# Designing a minibinder against a Paenibacillus protein

The target was the dinitrogenase iron-molybdenum cofactor biosynthesis domain-containing protein from Paenibacillus.

Target sequence: MAYKLAVGSSDGEVVDQHFGRSERFYIYEVEDTGTWSLLEVRDNVTNREEGEHHGGELARTIDLLQDCSRVLVMQIGQGAQQSLKSLGITVYSSRGTVEDALGKLIAFESKRRNRSFLDRSQAE

Starting binder sequence: HKLSEKEIMEEKAKEFMEDMDTMLPVGNKEEYKKVFKEAFKKSENPKEVFENIKKENPEFWKQNEDFILDMKDIFMALVQ

Every structure and every effect on binding described here was computed rather than measured.

## Round 1: T22V/D70W

Binder Thr22 rested against target Ala101 and Lys104, while binder Asp70 touched target Lys111 and formed salt bridges with Arg112 and Arg115. Evaluating T22V/D70W gave a far looser predicted binder than the starting design, which remained the template. No reliable complex emerged. Losing the acid need not have been the cause, since the bulk of tryptophan or the missing threonine hydroxyl could also have mattered.

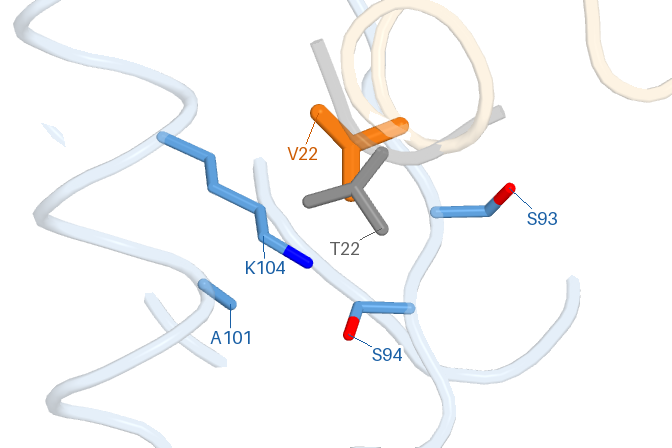
T22V is shown with the old side chain gray, the new one orange, and target Ser93, Ser94, Ala101 and Lys104 blue. In every panel, a dashed line is a polar contact in that particular model; the text goes by what most predictions agree on, which may be fewer bonds.

## Round 2: L24I/P25M/D66E/F67L

In the binder's loop, Leu24 touched target Phe108, and Pro25 lay against target Thr90 and Tyr92. On helix 4, Asp66 met target Arg115, and Phe67 met target Phe108 and Arg112. With L24I/P25M/D66E/F67L, the binder was expected to bind far less avidly, and the template stood. The variant could not be placed with confidence. Removing proline may have loosened the loop, although no mutation was tested alone.

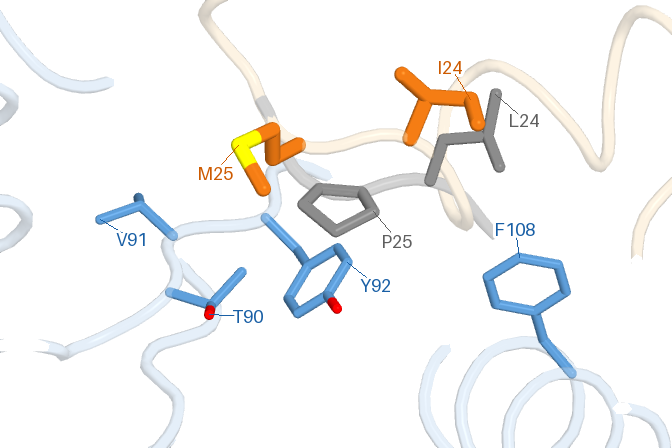
L24I and P25M are shown with target Thr90, Val91, Tyr92 and Phe108.

## Round 3: D70A/M71L/A77E

On binder helix 4, Asp70 paired with target Arg112 and Arg115, Met71 touched target Phe108, and Ala77 had no lasting contact. After D70A/M71L/A77E, the predicted affinity was higher, and this design became the template.

Ala70 nestled against target Phe108, Lys111 and Arg112, Leu71 kept the contact with target Phe108, and Glu77 formed a salt bridge with target Lys111. Binder Asp73 switched its salt bridge from target Lys111 to Arg115, and binder Leu69 replaced Asp66 in packing against that arginine. A small nonpolar residue with acids nearby plausibly suited an aromatic ring bordered by positive charges.

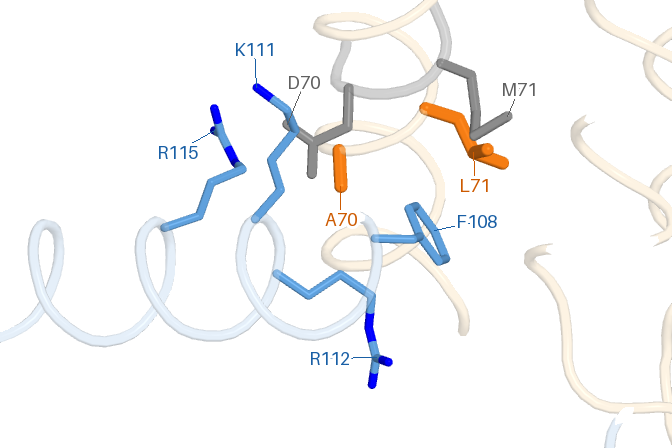
D70A and M71L are shown with target Phe108, Lys111, Arg112 and Arg115.

## Round 4: T22Y/L69F

Binder Thr22 sat against target Ala101 and Lys104, and binder Leu69 against target Arg115. With T22Y/L69F in place, the modelled binder appeared to underperform the template and was set aside. Tyr22 left target Ala101, touched Ser94 and Lys104, and hydrogen-bonded to the Arg95 backbone. Phe69 still met target Arg115, and binder Asp66 gained a salt bridge with target Arg112. These contacts did not readily explain the decline.

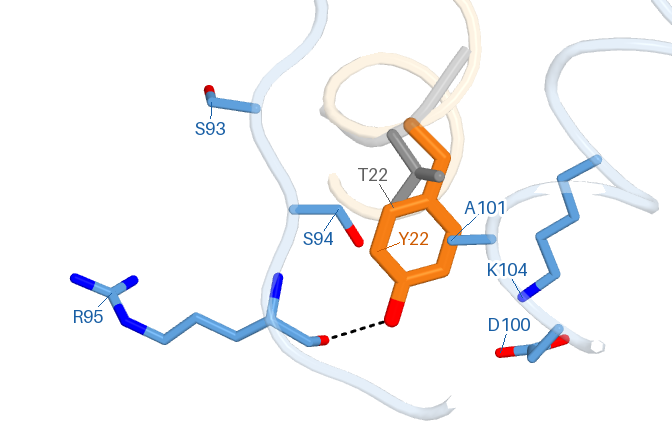
T22Y is shown with target Ser94, Arg95, Ala101 and Lys104.

## Round 5: L24K/D66Q/L69D

Binder Leu24 and Leu69 leaned on target Phe108 and Arg115, respectively, while binder Asp66 only grazed target Arg112. The L24K/D66Q/L69D variant was computed to be a much looser binder and was dropped. It had no dependable bound structure. Exchanging two leucines for charged residues may have sacrificed nonpolar packing.

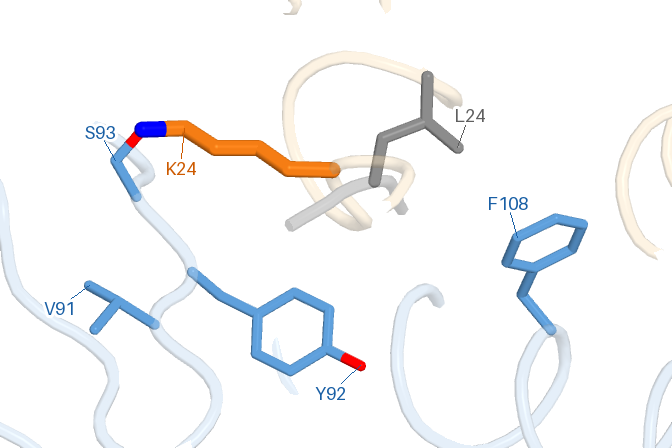
L24K is overlaid on the template's pose, with target Val91, Tyr92, Ser93 and Phe108.

## Round 6: T22I/L24D/D73A/E77H

Binder Thr22 contacted target Ala101 and Lys104, and binder Leu24 contacted target Phe108. The binder's Asp73 and Glu77 paired with target Arg115 and Lys111, respectively. With T22I/L24D/D73A/E77H, binding was predicted to be much less avid, so the template was kept. No trustworthy pose was found. Plausible costs included removing both acids and placing a carboxylate beside an aromatic ring.

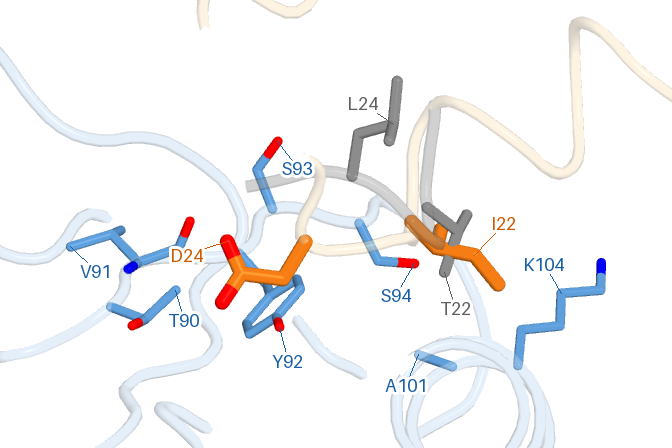
T22I and L24D are overlaid on the template's pose, with target Tyr92, Ser93, Ala101 and Lys104.

## Round 7: K29R/L69M/L71A

Binder Lys29 hydrogen-bonded to the backbone and side chain of target Ser93, while binder Leu69 and Leu71 touched target Arg115 and Phe108, respectively. After K29R/L69M/L71A, the computed affinity was lower, and the mutations were discarded. Met69 preserved its contact, but Arg29 lost the backbone hydrogen bond and Ala71 scarcely reached target Phe108. Either loss could have contributed.

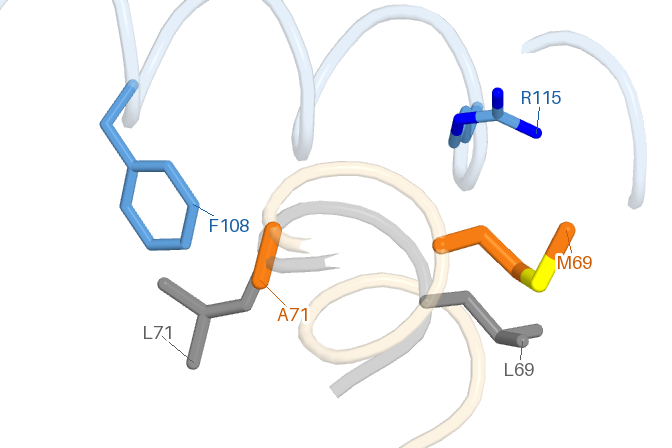
L69M and L71A are shown with target Phe108 and Arg115.

## Round 8: M23Y/P25R/K29H/L71I

Binder Met23 lay against target Lys104 and Phe108, and binder Pro25 against target Thr90 and Tyr92. Binder Lys29 bonded to target Ser93, and Leu71 touched target Phe108. With M23Y/P25R/K29H/L71I in place, the binder was predicted to fall far short of the template, which was retained. Its placement was uncertain, so contacts offered no explanation, though reshaping two side chains around target Phe108 may have spoiled the fit.

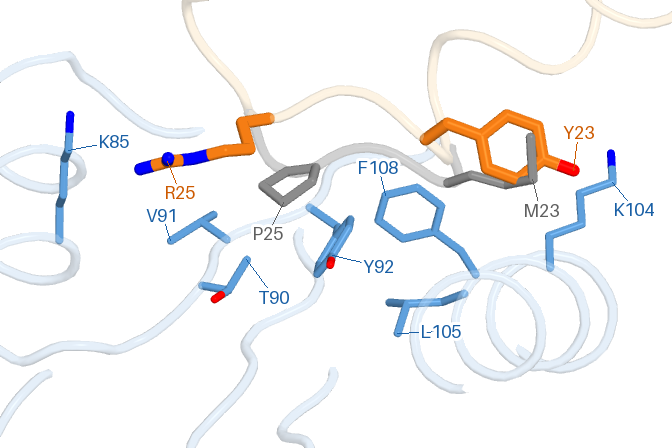
M23Y and P25R are shown with target Thr90, Tyr92, Lys104 and Phe108.

## Round 9: D73F/I74V/E77F

Binder Asp73 and Glu77 formed salt bridges with target Arg115 and Lys111, and binder Ile74 touched target Phe108 and Lys111. Evaluating D73F/I74V/E77F gave a looser predicted binder, leaving the template unchanged. Phe73 rested on target Lys111, Val74 touched only target Phe108, and Phe77 found no stable partner. Aromatic rings were probably poor substitutes for acids beside this basic patch, and the shorter valine may have added to the cost.

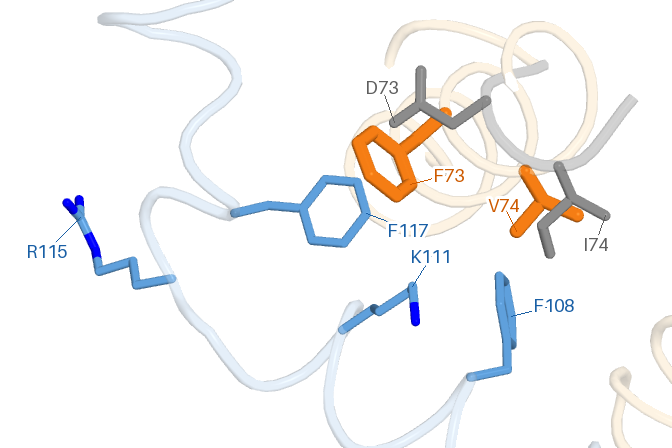
D73F and I74V are shown with target Phe108, Lys111, Arg115 and Phe117.

## Round 10: G27E/F67A

Gly27, on binder helix 2, just brushed target Gln81, while binder Phe67 lay against target Phe108 and Arg112. With G27E/F67A, the binder was expected to bind more avidly, and it became the template. Glu27 formed a salt bridge with target Lys85, Ala67 kept contact with target Arg112, and binder Asp66 now reached target Ser116. The gain may have come from the new charge pair, from reduced crowding along helix 4, or from both.

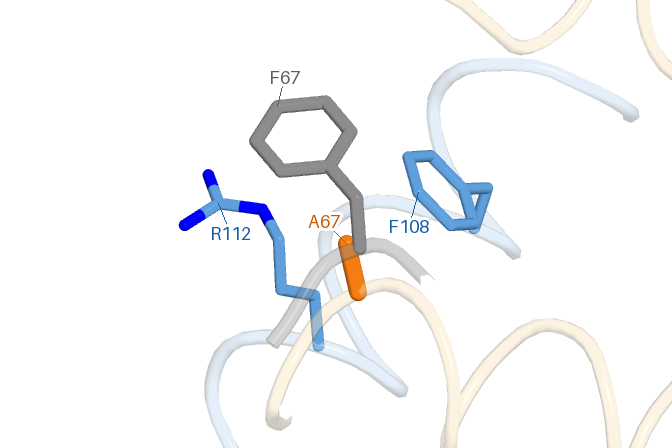
F67A is shown with target Phe108 and Arg112.

## Round 11: L24F/P25T/E27D/A67E

Binder Leu24 met target Phe108, Pro25 met target Thr90 and Tyr92, Glu27 paired with target Lys85, and Ala67 touched target Arg112. After L24F/P25T/E27D/A67E, the predicted affinity was far lower, and the template stayed.

Phe24 and Thr25 kept the same partners, and Glu67 lay against target Phe108 and Arg112. Asp27 hydrogen-bonded to target Gln81 instead of pairing with Lys85. Aspartate, one carbon shorter than glutamate, may have lacked the necessary reach, though the other mutations could have mattered as much.

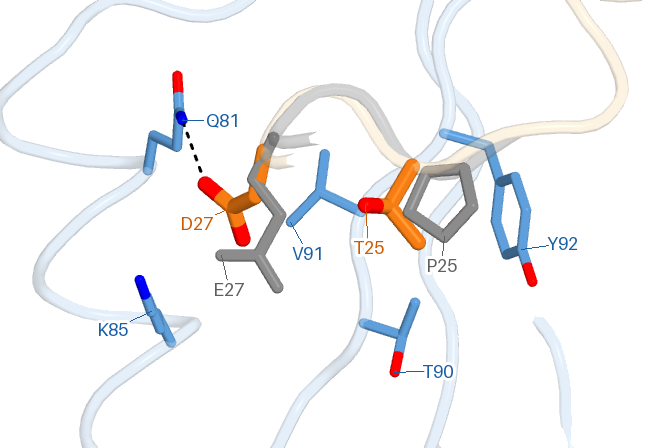
P25T and E27D are shown with target Gln81, Lys85, Thr90 and Tyr92.

## Round 12: K29Y/A67F/A70Q

Binder Lys29 bonded to target Ser93, Ala67 touched target Arg112, and Ala70 fitted among target Phe108, Lys111 and Arg112. With K29Y/A67F/A70Q in place, the modelled binder appeared to underperform the template by a wide margin and was not kept.

The binder shifted. Tyr29 hardly touched target Ser93, Phe67 met target Phe108 and Lys111, and Gln70 retained only target Lys111. New contacts included binder Pro25 with target Phe108, but binder Asp19, Thr22 and Met23 lost their packing against target Lys104, Ala101 and Phe108, respectively. Added bulk on helix 4 may have displaced the binder and so disturbed helix 1.

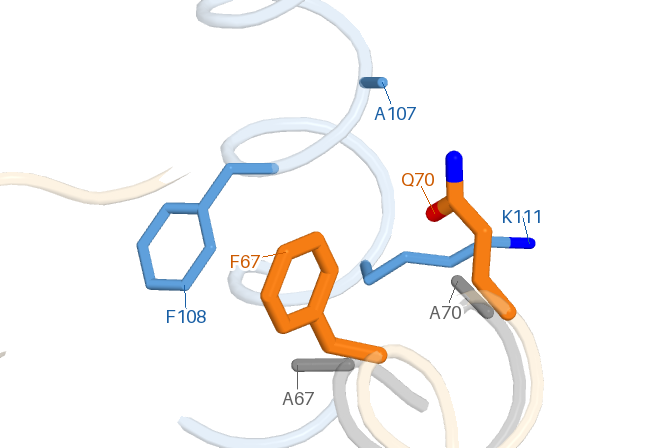
A70Q and A67F are shown with target Ala107, Phe108 and Lys111, the old binder overlaid on the new pose.

## Round 13: L24F/P25F/K29Y/D66R

Binder Leu24, Pro25 and Lys29 together engaged target Phe108, Thr90, Tyr92 and Ser93. Binder Asp66 touched target Arg115, hydrogen-bonded to Ser116 and lay near the like-charged Asp119. The L24F/P25F/K29Y/D66R variant was computed to bind far more loosely and was rejected. No convincing complex resulted. The large rings may have crowded the loop region, and Arg66 may have been repelled by the target's arginines.

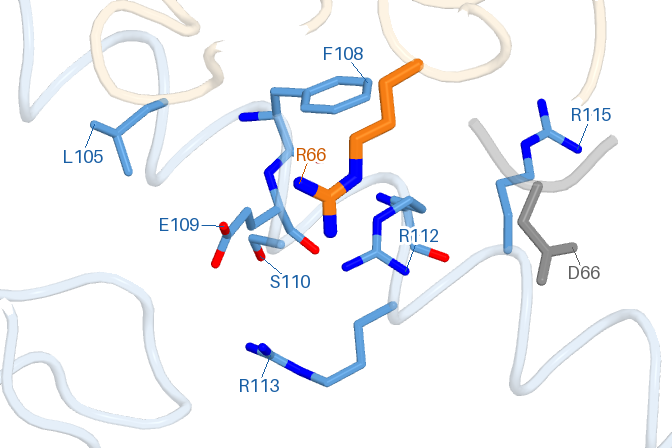
D66R is overlaid on the template's pose, with target Phe108, Arg112, Arg113 and Arg115.

## Round 14: E10L/N28M/K54R/E65A

Binder Glu10, Asn28 and Lys54, on helices 1, 2 and 3, had no persistent target contacts, while Glu65 on helix 4 sat near target Asp119. With E10L/N28M/K54R/E65A, binding was predicted to be more avid, and all four mutations entered the template.

Met28 reached target Phe108 and Arg112, and binder Asp66 also gained packing against that arginine. Ala65 only skimmed target Asp119, and binder Leu10 and Arg54 still lacked steady partners. Extra nonpolar packing and relief of charge repulsion were both plausible reasons, though neither was isolated.

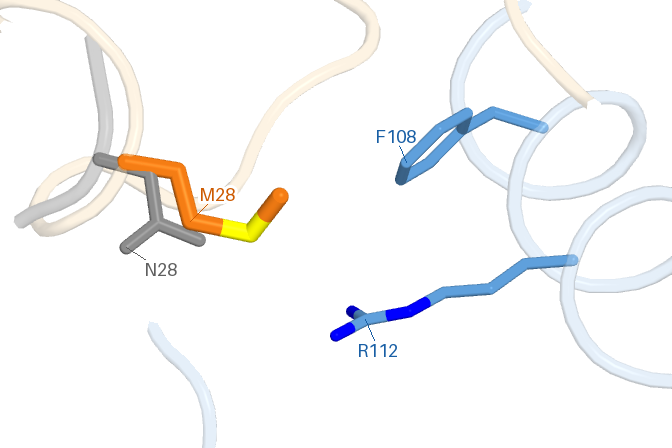
N28M is shown with target Phe108 and Arg112.

## Round 15: L69Q/L71D

Binder Leu69 rested on target Arg115, and binder Leu71 on target Phe108. After L69Q/L71D, the computed affinity was much lower, and the template held. The bound arrangement was uncertain. Burying an aspartate against a phenyl ring would probably have been costly, a reading consistent with the milder decline of the variant containing L71A.

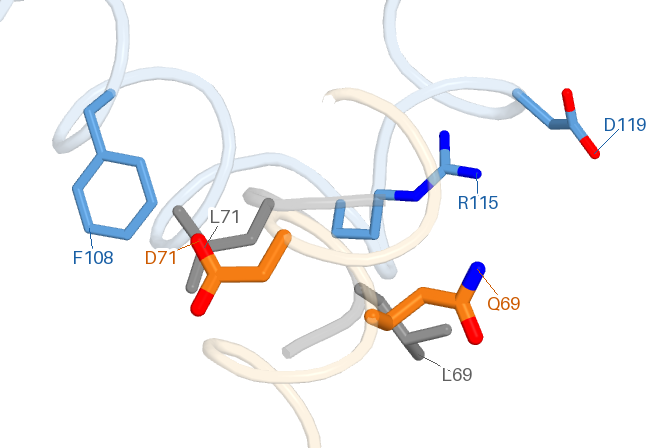
L69Q and L71D are shown with target Phe108, Arg115 and Asp119.

## Round 16: M28Y/D73S/E77K

Binder Met28 touched target Phe108 and Arg112, while binder Asp73 and Glu77 paired with target Arg115 and Lys111. With M28Y/D73S/E77K in place, the binder was predicted to underperform the template and was set aside. Tyr28 and Lys77 made no lasting contacts, and Ser73 only grazed target Lys111. Binder Ala67 and Ile74 also lost their packing against target Phe108, as did Asp66 against target Arg115. The missing salt bridges and thinner packing probably both contributed.

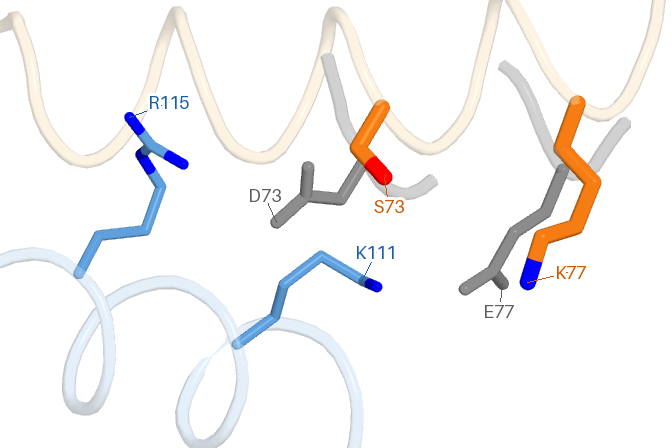
D73S and E77K are shown with target Lys111 and Arg115.

## The final design and what the target wants

The best design came from round 14. It carried E10L/G27E/N28M/K54R/E65A/F67A/D70A/M71L/A77E and was predicted to bind far better than the start, with a confidently modelled interface.

Final binder sequence: HKLSEKEIMLEKAKEFMEDMDTMLPVEMKEEYKKVFKEAFKKSENPKEVFENIRKENPEFWKQNADAILALKDIFMELVQ

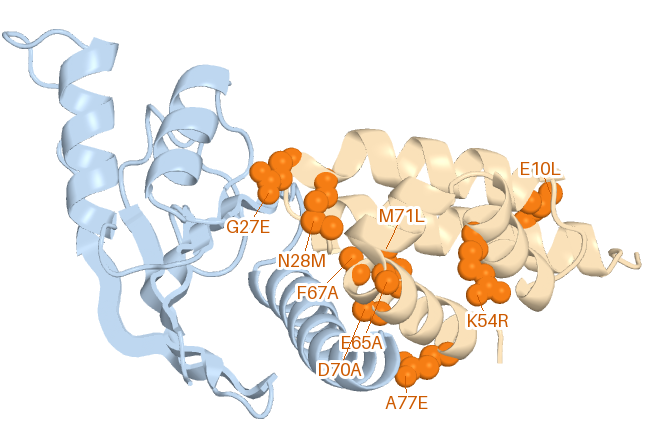
The final complex is shown with the target pale blue, the binder pale orange, and side chains that differ from the start as orange spheres.

Because mutations came in groups, preferences at single positions remained inferences. The predictions favored nonpolar side chains around target Phe108, supplied by binder Met23, Leu24, Met28, Leu71 and Ile74, with small alanines at 67 and 70. Around that core they favored acids: binder Asp19, Glu27, Asp66, Asp73 and Glu77 paired with target Lys104, Lys85, Arg112, Arg115 and Lys111, respectively.

Along the target strand from Thr90 to Ser93, the favored designs kept the binder's rigid Pro25 and hydrogen-bonding Lys29, together with Val26, which was never mutated and bonded backbone to backbone with target Val91. They also retained binder Thr22 against target Ala101 and Leu69 against target Arg115. The predictions disfavored variants that put charge at binder positions 24 or 71, replaced Pro25 or Lys29, added bulk at 70, or removed the acids at 73 and 77.